# Side-chain requirements of an antibody Fv against a transglutaminase-like protein

The target was a transglutaminase-like superfamily protein from *Virgibacillus chiguensis*, possibly a single domain: MKKMYIFILLYINLILFDIRLNRRGFNELFSNYSLRYEYPKQLRQVNFTDSRLKKEIETFFEIMDVAIAWYPRKADCLHKTLLGYRYLRKKFSIPVYMVVGVRKFPFEAHAWLKIENDDFFDSEIDTSYLQIILNSNNIVRLGK

The starting binder was an antibody Fv: VH: EVQLQQSGPELVKPGASVKMSCKASGYFLYGLILHWVKQKPGQGLEWIGYIQITYGTTKYNEKFKGKATLTSDKSSSTAYMELSSLTSEDSAVYYCARFKSTVYWGQGTLVTVSA VL: DIVMTQSPATLSVTPGDRVSLSCRASQSIYKNLHWYRQKSHESPRLLIKYVSELDSGIPSRFSGSGSGSDFTLSINSVEPEDVGVYYCQNPNRKSVTFGSGTKLEIK

Computed backbone of the complex, before any changes:
């Protein structure tokens, strides 16, 4: 019951994200997310031994993975990264940051989340070959 | 800080099976991948395979297919390895480890196969 | 499958010597190479990650160099505590591989 509610919300957010991506383009959306969620109400030390918090976050991303798999349009690392960034920062004040990395031969581009010195998604993709070209912590702020 | 705590030593008879554990704690990563490595006494390190804790997705070194079976329990953040049809060649220390930019090793589980 | 070849197999030295340990991959692994030292009855300890980045708490006498398929670990002044077996590793999750090891001994 609660998982179905989360799934529906995530699916709606995939649609809204695609609309924003089509209207604004990736670079503007990346910058907007970086600045909008740069200063959550309170950045605090997350209790990594809190099993309830950890389970809630794991459930969210498990449902996200299902929603992305069933989404009829192309949904990929950008959706998971930006929506995950917003969720983790906004709801839990977890200090993840977004990065985009590229490799030229063969060309690959990938977005993901980092926390401290690690990739938050401990996925099968090897990010060590990717040169980071965008980092949400290093977004230039004009006209403060 | 991440810790990998492995189960204690095992003394087993040839032909039996053994199952050992590796519990991960102190991490905040989604879809943690844990690797298993074999080291016979006085010898080098051999990669067995890995398991992704959340979905139980595995990859094996071909040498260990049929010998090792990797499973996980995501609720306890624990990976398991079962070794079947034990012989003296299986007597070794077995490590669990993580091999990204932040590297962690468990303390190892000694398996001794003795008639 | 990538084969990691280490040389020499054994290296006997006097404290204070400068030493170099070689690791060669059978094909290019870019900069994906870690170095470990393993002392008797202990888990391997990471020394250097990604060819040349010293891990936290590792003395500056250790350094790493190389790229592509040829890599070197250097110790500019060996100390008695450096005794152990040194392994290179390709940490690529698709097929993690280790070198055969170089045993460092004190004469």
């Amino acid at each position: 019951m609660k998982k179905m509610y989360i799934f529906i919300l995530l699916y709606i957010n995939l649609i809204l994200f695609d609309i924003r991506l089509n209207r604004r383009g990736f670079n503007e959306l990346f910058s907007n997310y970086s600045l909008r969620y740069e200063y959550p109400k309170q950045l605090r030390q997350v209790n990594f031994t809190d099993s309830r918090l950890k389970k809630e976050i794991e459930t969210f991303f498990e449902i996200m993975d299902v929603a992305i798999a069933w989404y009829p349009r192309k949904a990929d690392c950008l959706h998971k990264t930006l929506l995950g960034y917003r969720y983790l920062r906004k709801k839990f004040s977890i200090p993840v940051y977004m990065v985009v990395g590229v490799r030229k031969f063969p060309f690959e581009a990938h977005a993901w989340l980092k926390i401290e010195n690690d990739d938050f998604f401990d996925s099968e993709i090897d990010t060590s070959y990717l040169q980071i070209i965008l980092n949400s912590n290093n977004i230039v702020r004009l006209g403060k | 800080e991440v810790q990998l705590q492995q189960s204690g030593p095992e003394l087993v008879k040839p032909g039996a099976s053994v199952k050992m554990s590796c519990k991960a704690s102190g991490y905040f990563l989604y879809g943690l991948i844990l690797h298993w490595v074999k080291q016979k006494p006085g010898q080098g390190l051999e990669w067995i395979g890995y398991i992704q804790i959340t979905y139980g997705t595995t990859k094996y070194n071909e040498k260990f297919k049929g010998k090792a079976t990797l499973t996980s329990d995501k609720s306890s953040s624990t990976a398991y390895m079962e070794l079947s049809s034990l012989t003296s060649e299986d007597s070794a220390v077995y490590y669990c480890a993580r091999f990204k930019s932040t590297v962690y090793w468990g303390q190892g589980t000694l398996v001794t196969v003795s008639a | 499958d990538i084969v990691m070849t280490q040389s020499p197999a054994t290296l006997s030295v006097t404290p204070g010597d400068r030493v170099s340990l070689s690791c060669r991959a059978s094909q290019s692994i870019y900069k994906n190479l870690h170095w470990y030292r393993q002392k008797s009855h202990e888990s391997p300890r990471l020394l250097i990650k990604y060819v040349s980045e010293l891990d936290s708490g590792i003395p500056s006498r250790f350094s790493g160099s190389g790229s592509g398929s040829d890599f070197t670990l250097s110790i500019n002044s060996v100390e008695p505590e450096d005794v152990g077996v040194y392994y290179c590793q390709n940490p690529n999750r698709k097929s993690v591989t280790f070198g055969s090891g170089t045993k460092l001994e004190i004469k």

The site combined a helical face, including Lys54, Glu58, Phe61, Glu62 and Asp65, with an acidic loop from Asp118 to Tyr129. Binder residues are marked heavy or light and numbered sequentially along each chain; unmarked residues belong to the target. All structures and binding outcomes were computed rather than measured. Each design was built on, and compared with, the best so far, termed the incumbent.

## 1. Heavy K100R

Heavy Lys100, in CDR-H3, formed salt bridges with Asp119 and Asp122. With K100R in place, predicted binding was about the same, and the starting design remained the incumbent. Arginine kept both bridges and added a hydrogen bond to the Asp122 backbone, suggesting that either cation suited this acidic loop.

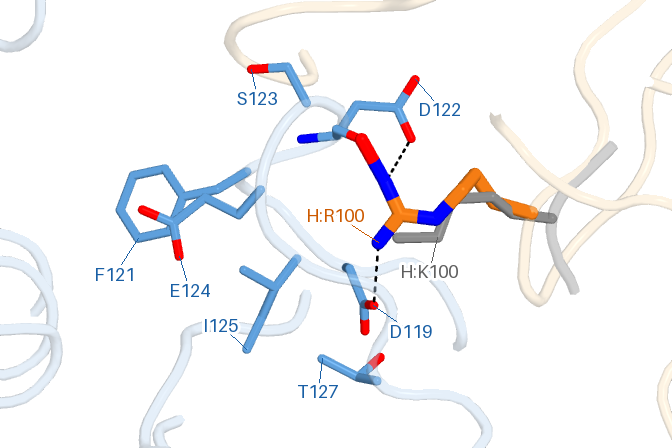
Heavy K100R near Asp119 and Asp122, with the old side chain gray, the new one orange and target residues blue. Here and below, any dashes link polar atoms that lie close in one sampled model; the description keeps to bonds found in a majority of the models.

## 2. Heavy G31K+I53P+T57I

Heavy Gly31 grazed Asp122, heavy Ile53 had no stable contact, and heavy Thr57 brushed Glu124. The variant was predicted to lose affinity and was discarded. Heavy Lys31 paired with Glu124 but approached Lys80, while the other new residues made no lasting contact. Charge repulsion may have contributed, although no substitution was isolated.

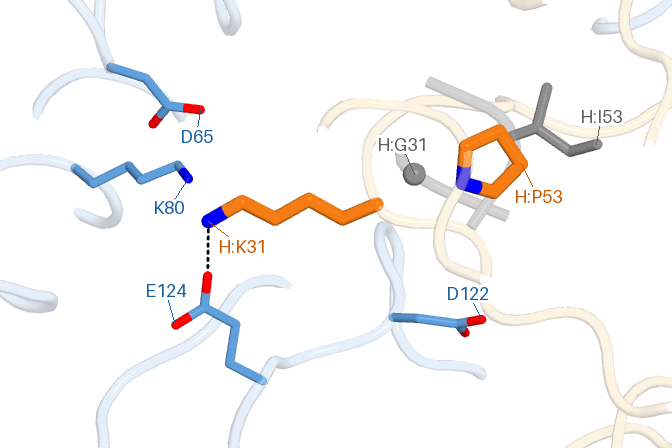
Heavy G31K+I53P with Asp65, Lys80, Asp122 and Glu124.

## 3. Light R93P

Light Arg93, in CDR-L3, packed against Glu124 and hydrogen-bonded to the backbone of Ser123 and Glu124. The variant was modelled as an equally good binder, leaving the incumbent unchanged. Proline kept only the packing, so the hydrogen bonds appeared dispensable.

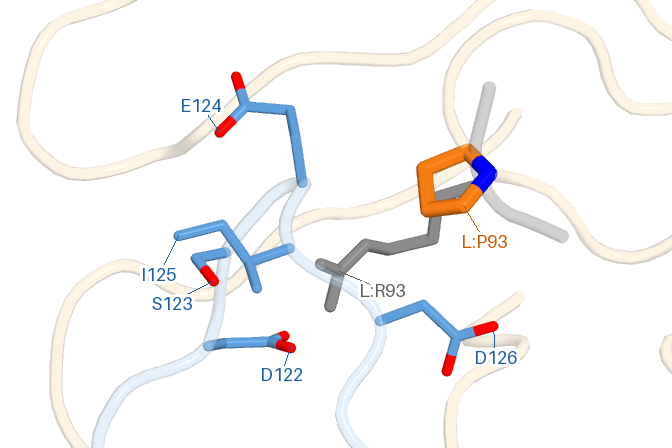
Light R93P beside Ser123 and Glu124.

## 4. Heavy F28I

Heavy Phe28, in CDR-H1, lay against Val46, Phe48, Ile57, Ile94 and Phe120. Applied to the incumbent, F28I favored predicted binding and was carried forward. Isoleucine contacted Phe48, Ile94 and Ile115. A smaller, branched side chain may have fitted this hydrophobic patch more comfortably than a ring.

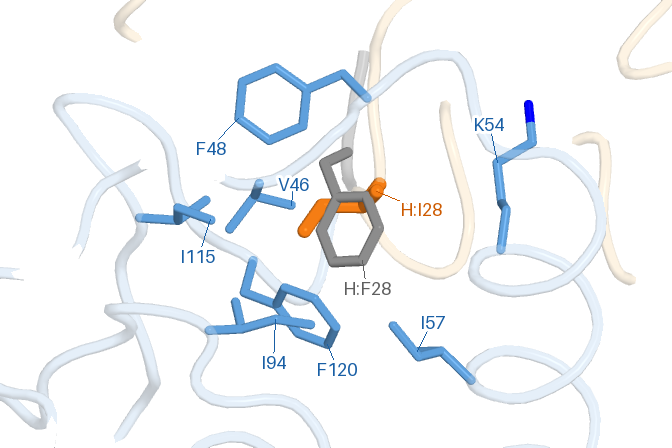
Heavy F28I among Phe48, Ile57, Ile94, Ile115 and Phe120.

## 5. Heavy T102E

Heavy Thr102, in CDR-H3, packed against and hydrogen-bonded to Asp118. With T102E, the binder was expected to grip the target about as well, and the incumbent stood. Glutamate lost the hydrogen bonds but lay against Asn117 and Asp118, suggesting a tolerant position despite the neighboring negative charge.

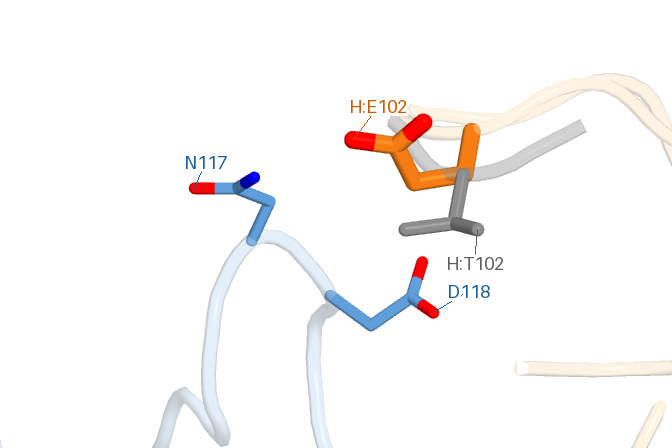
Heavy T102E beside Asn117 and Asp118.

## 6. Heavy Y30W+I33M+R98L

Heavy Tyr30, in CDR-H1, packed between helix and loop, hydrogen-bonding to Asp65 and the Glu62 backbone. Heavy Ile33 contacted Asp122 and Ser123, and heavy Arg98 formed salt bridges with Asp118 and Asp122. With these substitutions, computed binding was far weaker, and the design was dropped. Tryptophan kept the packing without those hydrogen bonds, methionine additionally reached Glu124, and leucine lost both bridges. Either polar loss could have mattered.

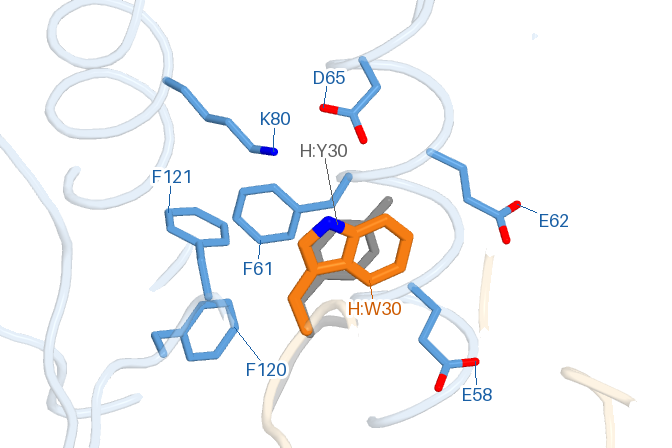
Heavy Y30W with Phe61, Glu62, Asp65 and Phe121.

## 7. Heavy Y27E+R98K and light R93P

Heavy Tyr27 rested on Lys54, heavy Arg98 paired with Asp118 and Asp122, and light Arg93 contacted Ser123 through Ile125. The variant was predicted to gain affinity and became the incumbent. Heavy Glu27 only skimmed the target, heavy Lys98 packed against Asp122 without salt bridges, and light Pro93 lay against Glu124.

These sparser contacts did not explain the gain, but CDR-H1 may have settled more favorably: heavy Ile28 reached Phe121, heavy Leu29 made a backbone hydrogen bond to Glu58, and heavy Tyr30 packed against Asp65. No single substitution could be credited, and light R93P alone had earlier been neutral.

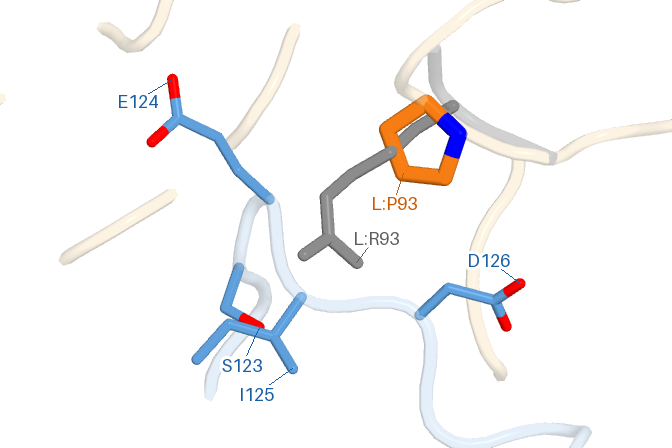
Light R93P near Ser123, Glu124 and Ile125.

## 8. Heavy E27Q+Y30H+K100N

In the new incumbent, heavy Glu27 was peripheral, heavy Tyr30 hydrogen-bonded to Asp65 and Lys80, and heavy Lys100 to Ser123 and the Ile125 backbone. The variant was modelled as a worse binder and set aside. Glutamine remained peripheral, histidine kept both hydrogen bonds but no longer packed against Asp65, and asparagine contacted Asp122 and the Ser123 backbone. The smaller ring or the lost positive charge may have been responsible.

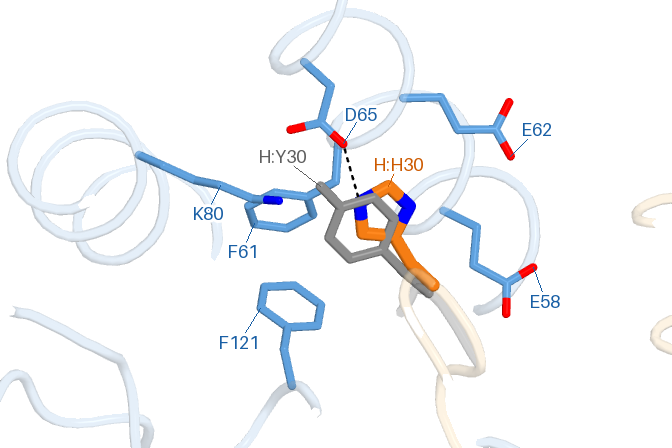
Heavy Y30H with Phe61, Asp65 and Lys80.

## 9. Heavy E27D+L32Q and light Y30D

Heavy Glu27 brushed Phe48, Lys54 and Glu58, heavy Leu32 grazed Asp122, and light Tyr30, in CDR-L1, lay against Tyr129. Together, the substitutions strongly disfavored predicted binding and were rejected. Heavy Asp27 made a backbone hydrogen bond to Lys54, and the other positions kept their partners. The contacts did little to explain so large a loss, although heavy Ile28 left Phe121.

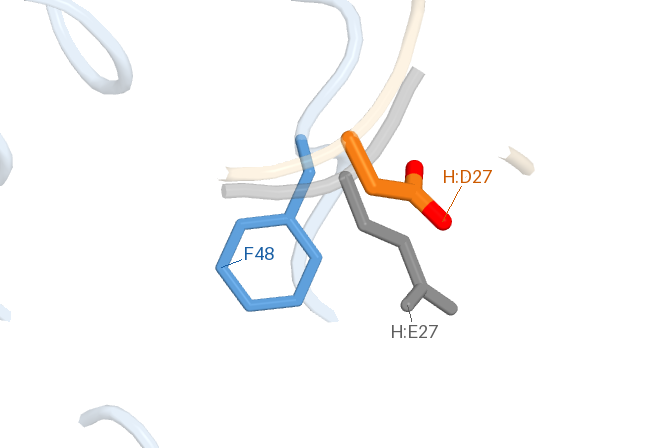
Heavy E27D near Phe48.

## 10. Heavy Y30I

Heavy Tyr30 packed against Phe61, Glu62, Asp65 and Phe121, besides hydrogen-bonding to Asp65 and Lys80. With Y30I, the binder was expected to grip far worse, so tyrosine stayed. Isoleucine contacted Glu58, Phe61 and Phe121 but made neither hydrogen bond. Hydrophobic packing alone seemed insufficient for this partly charged site.

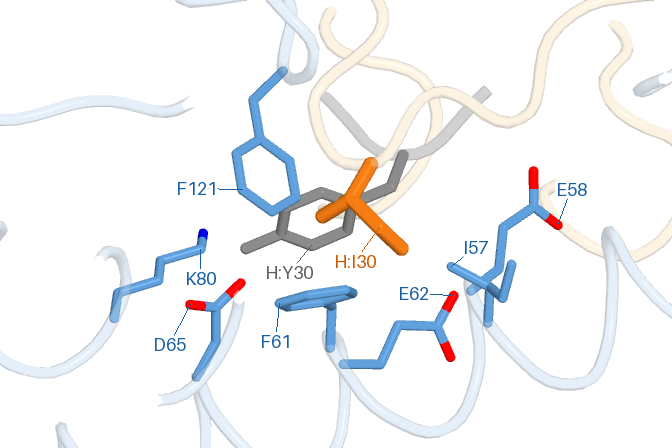
Heavy Y30I with Glu58, Phe61, Asp65, Lys80 and Phe121.

## 11. Heavy L32T+I33A+S101D

Heavy Leu32 grazed Asp122, heavy Ile33 lay along Asp122 through Glu124, and heavy Ser101 hydrogen-bonded to Asp118 and the Asp119 backbone. With these substitutions, predicted binding was far weaker, and the incumbent stood. The complex could not be modelled confidently. Lost packing and a carboxylate placed beside two target aspartates were plausible but untested causes.

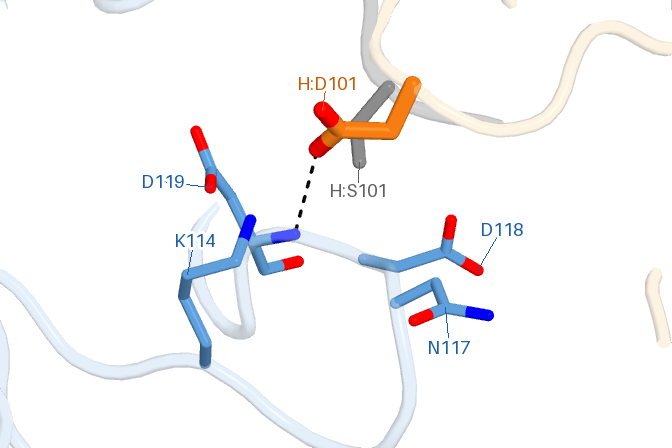
Heavy S101D near Asp118 and Asp119.

## 12. Light N92S

Light Asn92, in CDR-L3, packed against Asp126. The N92S variant was predicted to keep the incumbent's affinity and was not adopted. Serine hydrogen-bonded to Asp126, apparently exchanging one contact for another of similar value.

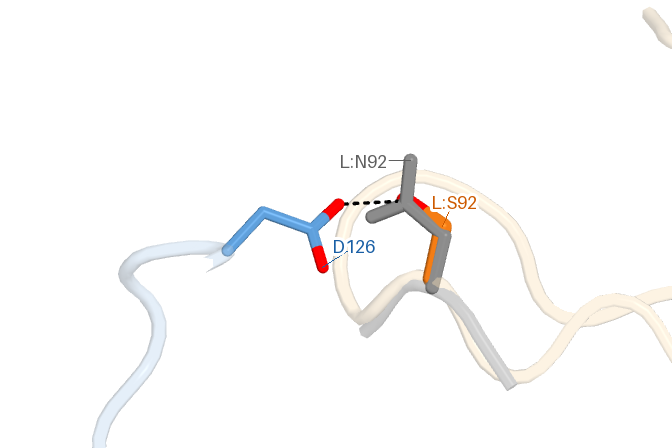
Light N92S beside Asp126.

## 13. Heavy I28Q+Y30G+G31T

Heavy Ile28 contacted Phe48, Lys54, Ile57, Phe120 and Phe121, heavy Tyr30 linked Asp65 and Lys80, and heavy Gly31 skimmed Asp122 and Ser123. The variant was computed to be a far worse binder and was discarded. No reliable binding mode emerged. Making one hydrophobic contact polar while deleting the neighboring ring probably deprived CDR-H1 of its hold.

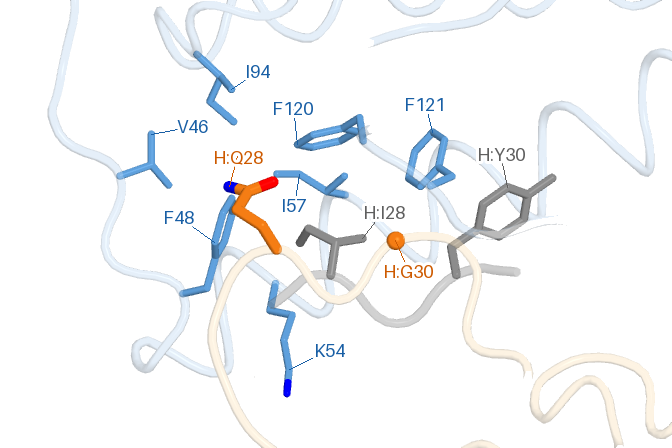
Heavy Y30G+I28Q laid onto the earlier design's pose, with Phe48, Ile57, Phe120 and Phe121.

## 14. Heavy Y50K+K100L+T102L

Heavy Tyr50, in CDR-H2, packed against Glu124, heavy Lys100 hydrogen-bonded to Ser123 and Ile125, and heavy Thr102 touched Asp118. The combination disfavored predicted binding and was not kept. Heavy Lys50 gained a salt bridge with Glu124 and heavy Leu102 still contacted Asp118, but heavy Leu100 lost both hydrogen bonds. Light Lys49 also lost its bridge to Asp118. These losses may have outweighed the new pairing.

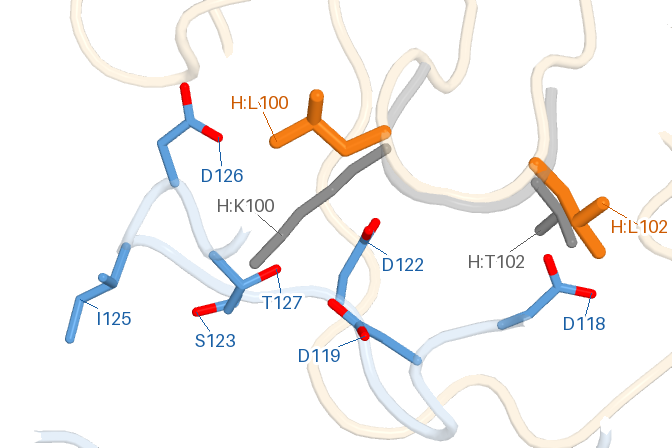
Heavy K100L+T102L with Asp118, Asp122, Ser123 and Ile125.

## 15. Heavy L32Y+Y55K+K98R

Heavy Leu32 grazed Asp122, heavy Tyr55 in CDR-H2 packed against and hydrogen-bonded to Asp65, and heavy Lys98 lay against Asp122. With these substitutions, the modelled grip was far worse, and the incumbent remained. Heavy Lys55 and heavy Arg98 formed salt bridges with Asp65 and Asp122, respectively, yet heavy Lys100 lost its hydrogen bonds. Heavy Tyr32 still hardly met the target; its bulk may have disturbed CDR-H1, although this was not isolated.

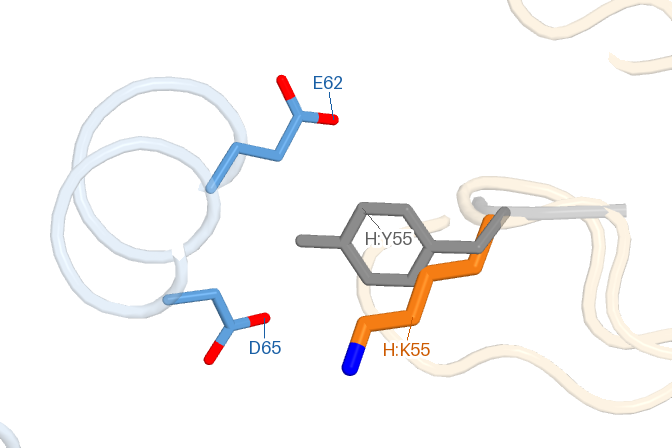
Heavy Y55K near Glu62 and Asp65.

## 16. Heavy Y30K+K98N and light P93H

Heavy Tyr30 contacted the helical face and Phe121, heavy Lys98 touched Asp122, and light Pro93 touched Glu124. With all three replaced, expected binding was far weaker, and the design was dropped. Its pose was too uncertain to assign contacts. Lysine in place of the ring may have been repelled by Lys80, but the other substitutions could also have contributed.

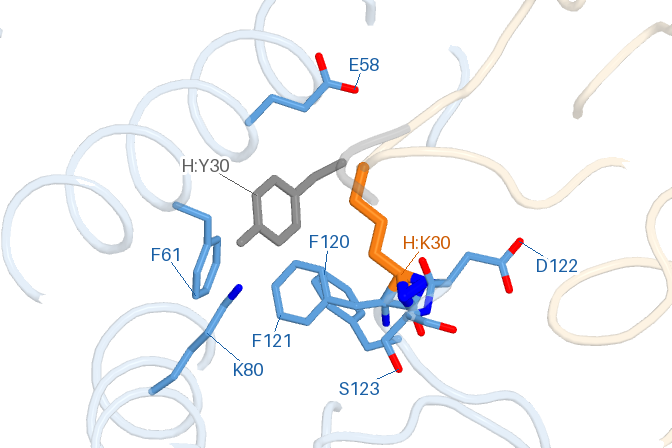
Heavy Y30K with Phe61, Lys80 and Phe121.

## 17. Heavy Y30L

Heavy Tyr30 combined ring packing with hydrogen bonds to Asp65 and Lys80. The Y30L variant was predicted to lose much affinity, so the incumbent was retained. Leucine packed against Glu58, Phe61, Phe120 and Phe121 and made backbone hydrogen bonds with Phe120 and Asp122. As with isoleucine, these apparently could not replace the ring and its hydroxyl.

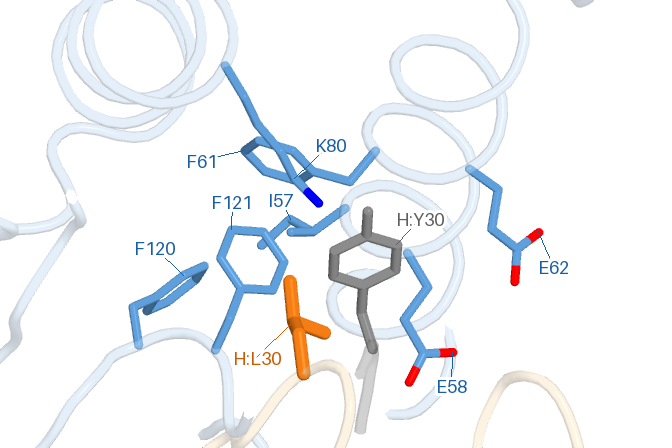
Heavy Y30L with Glu58, Phe61, Lys80, Phe120 and Phe121.

## The final design and the target's preferences

Design 7 was the best overall, carrying heavy Y27E+F28I+R98K and light R93P: VH: EVQLQQSGPELVKPGASVKMSCKASGEILYGLILHWVKQKPGQGLEWIGYIQITYGTTKYNEKFKGKATLTSDKSSSTAYMELSSLTSEDSAVYYCAKFKSTVYWGQGTLVTVSA VL: DIVMTQSPATLSVTPGDRVSLSCRASQSIYKNLHWYRQKSHESPRLLIKYVSELDSGIPSRFSGSGSGSDFTLSINSVEPEDVGVYYCQNPNPKSVTFGSGTKLEIK

Its interface was modelled confidently, and its predicted binding far exceeded that of the starting design.

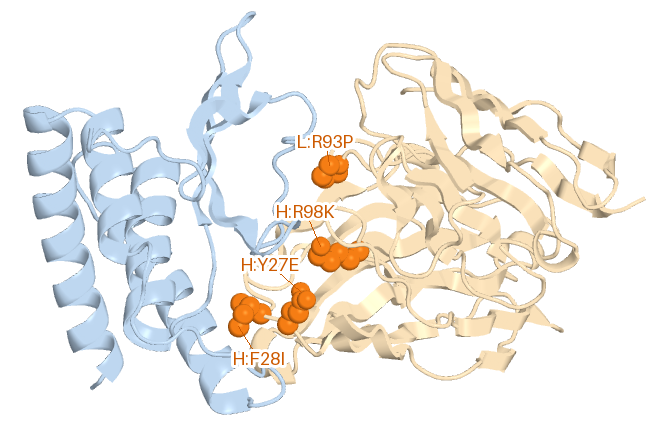
The final complex, with the target pale blue, the binder pale orange and side chains differing from the start as orange spheres.

The predictions favored an interface anchored by CDR-H1. Heavy position 28 suited a branched hydrophobic side chain against Phe48, Ile57 and Phe120. Heavy position 30 called for tyrosine, which packed against Phe61 and Phe121 while hydrogen-bonding to Asp65 and Lys80. Every design replacing it fared worse, although only isoleucine and leucine were tested alone.

Along the acidic loop, the predictions supported lysine or arginine at heavy position 100 and, more tentatively, retaining heavy Ile33 and heavy Ser101. Heavy position 102 and light positions 92 and 93 tolerated the single substitutions tried. Combinations altering heavy Gly31 or heavy Leu32 consistently fared worse. Above all, the predictions argued against aliphatic replacements for heavy Tyr30, and against adding salt bridges at the expense of existing packing and hydrogen bonds.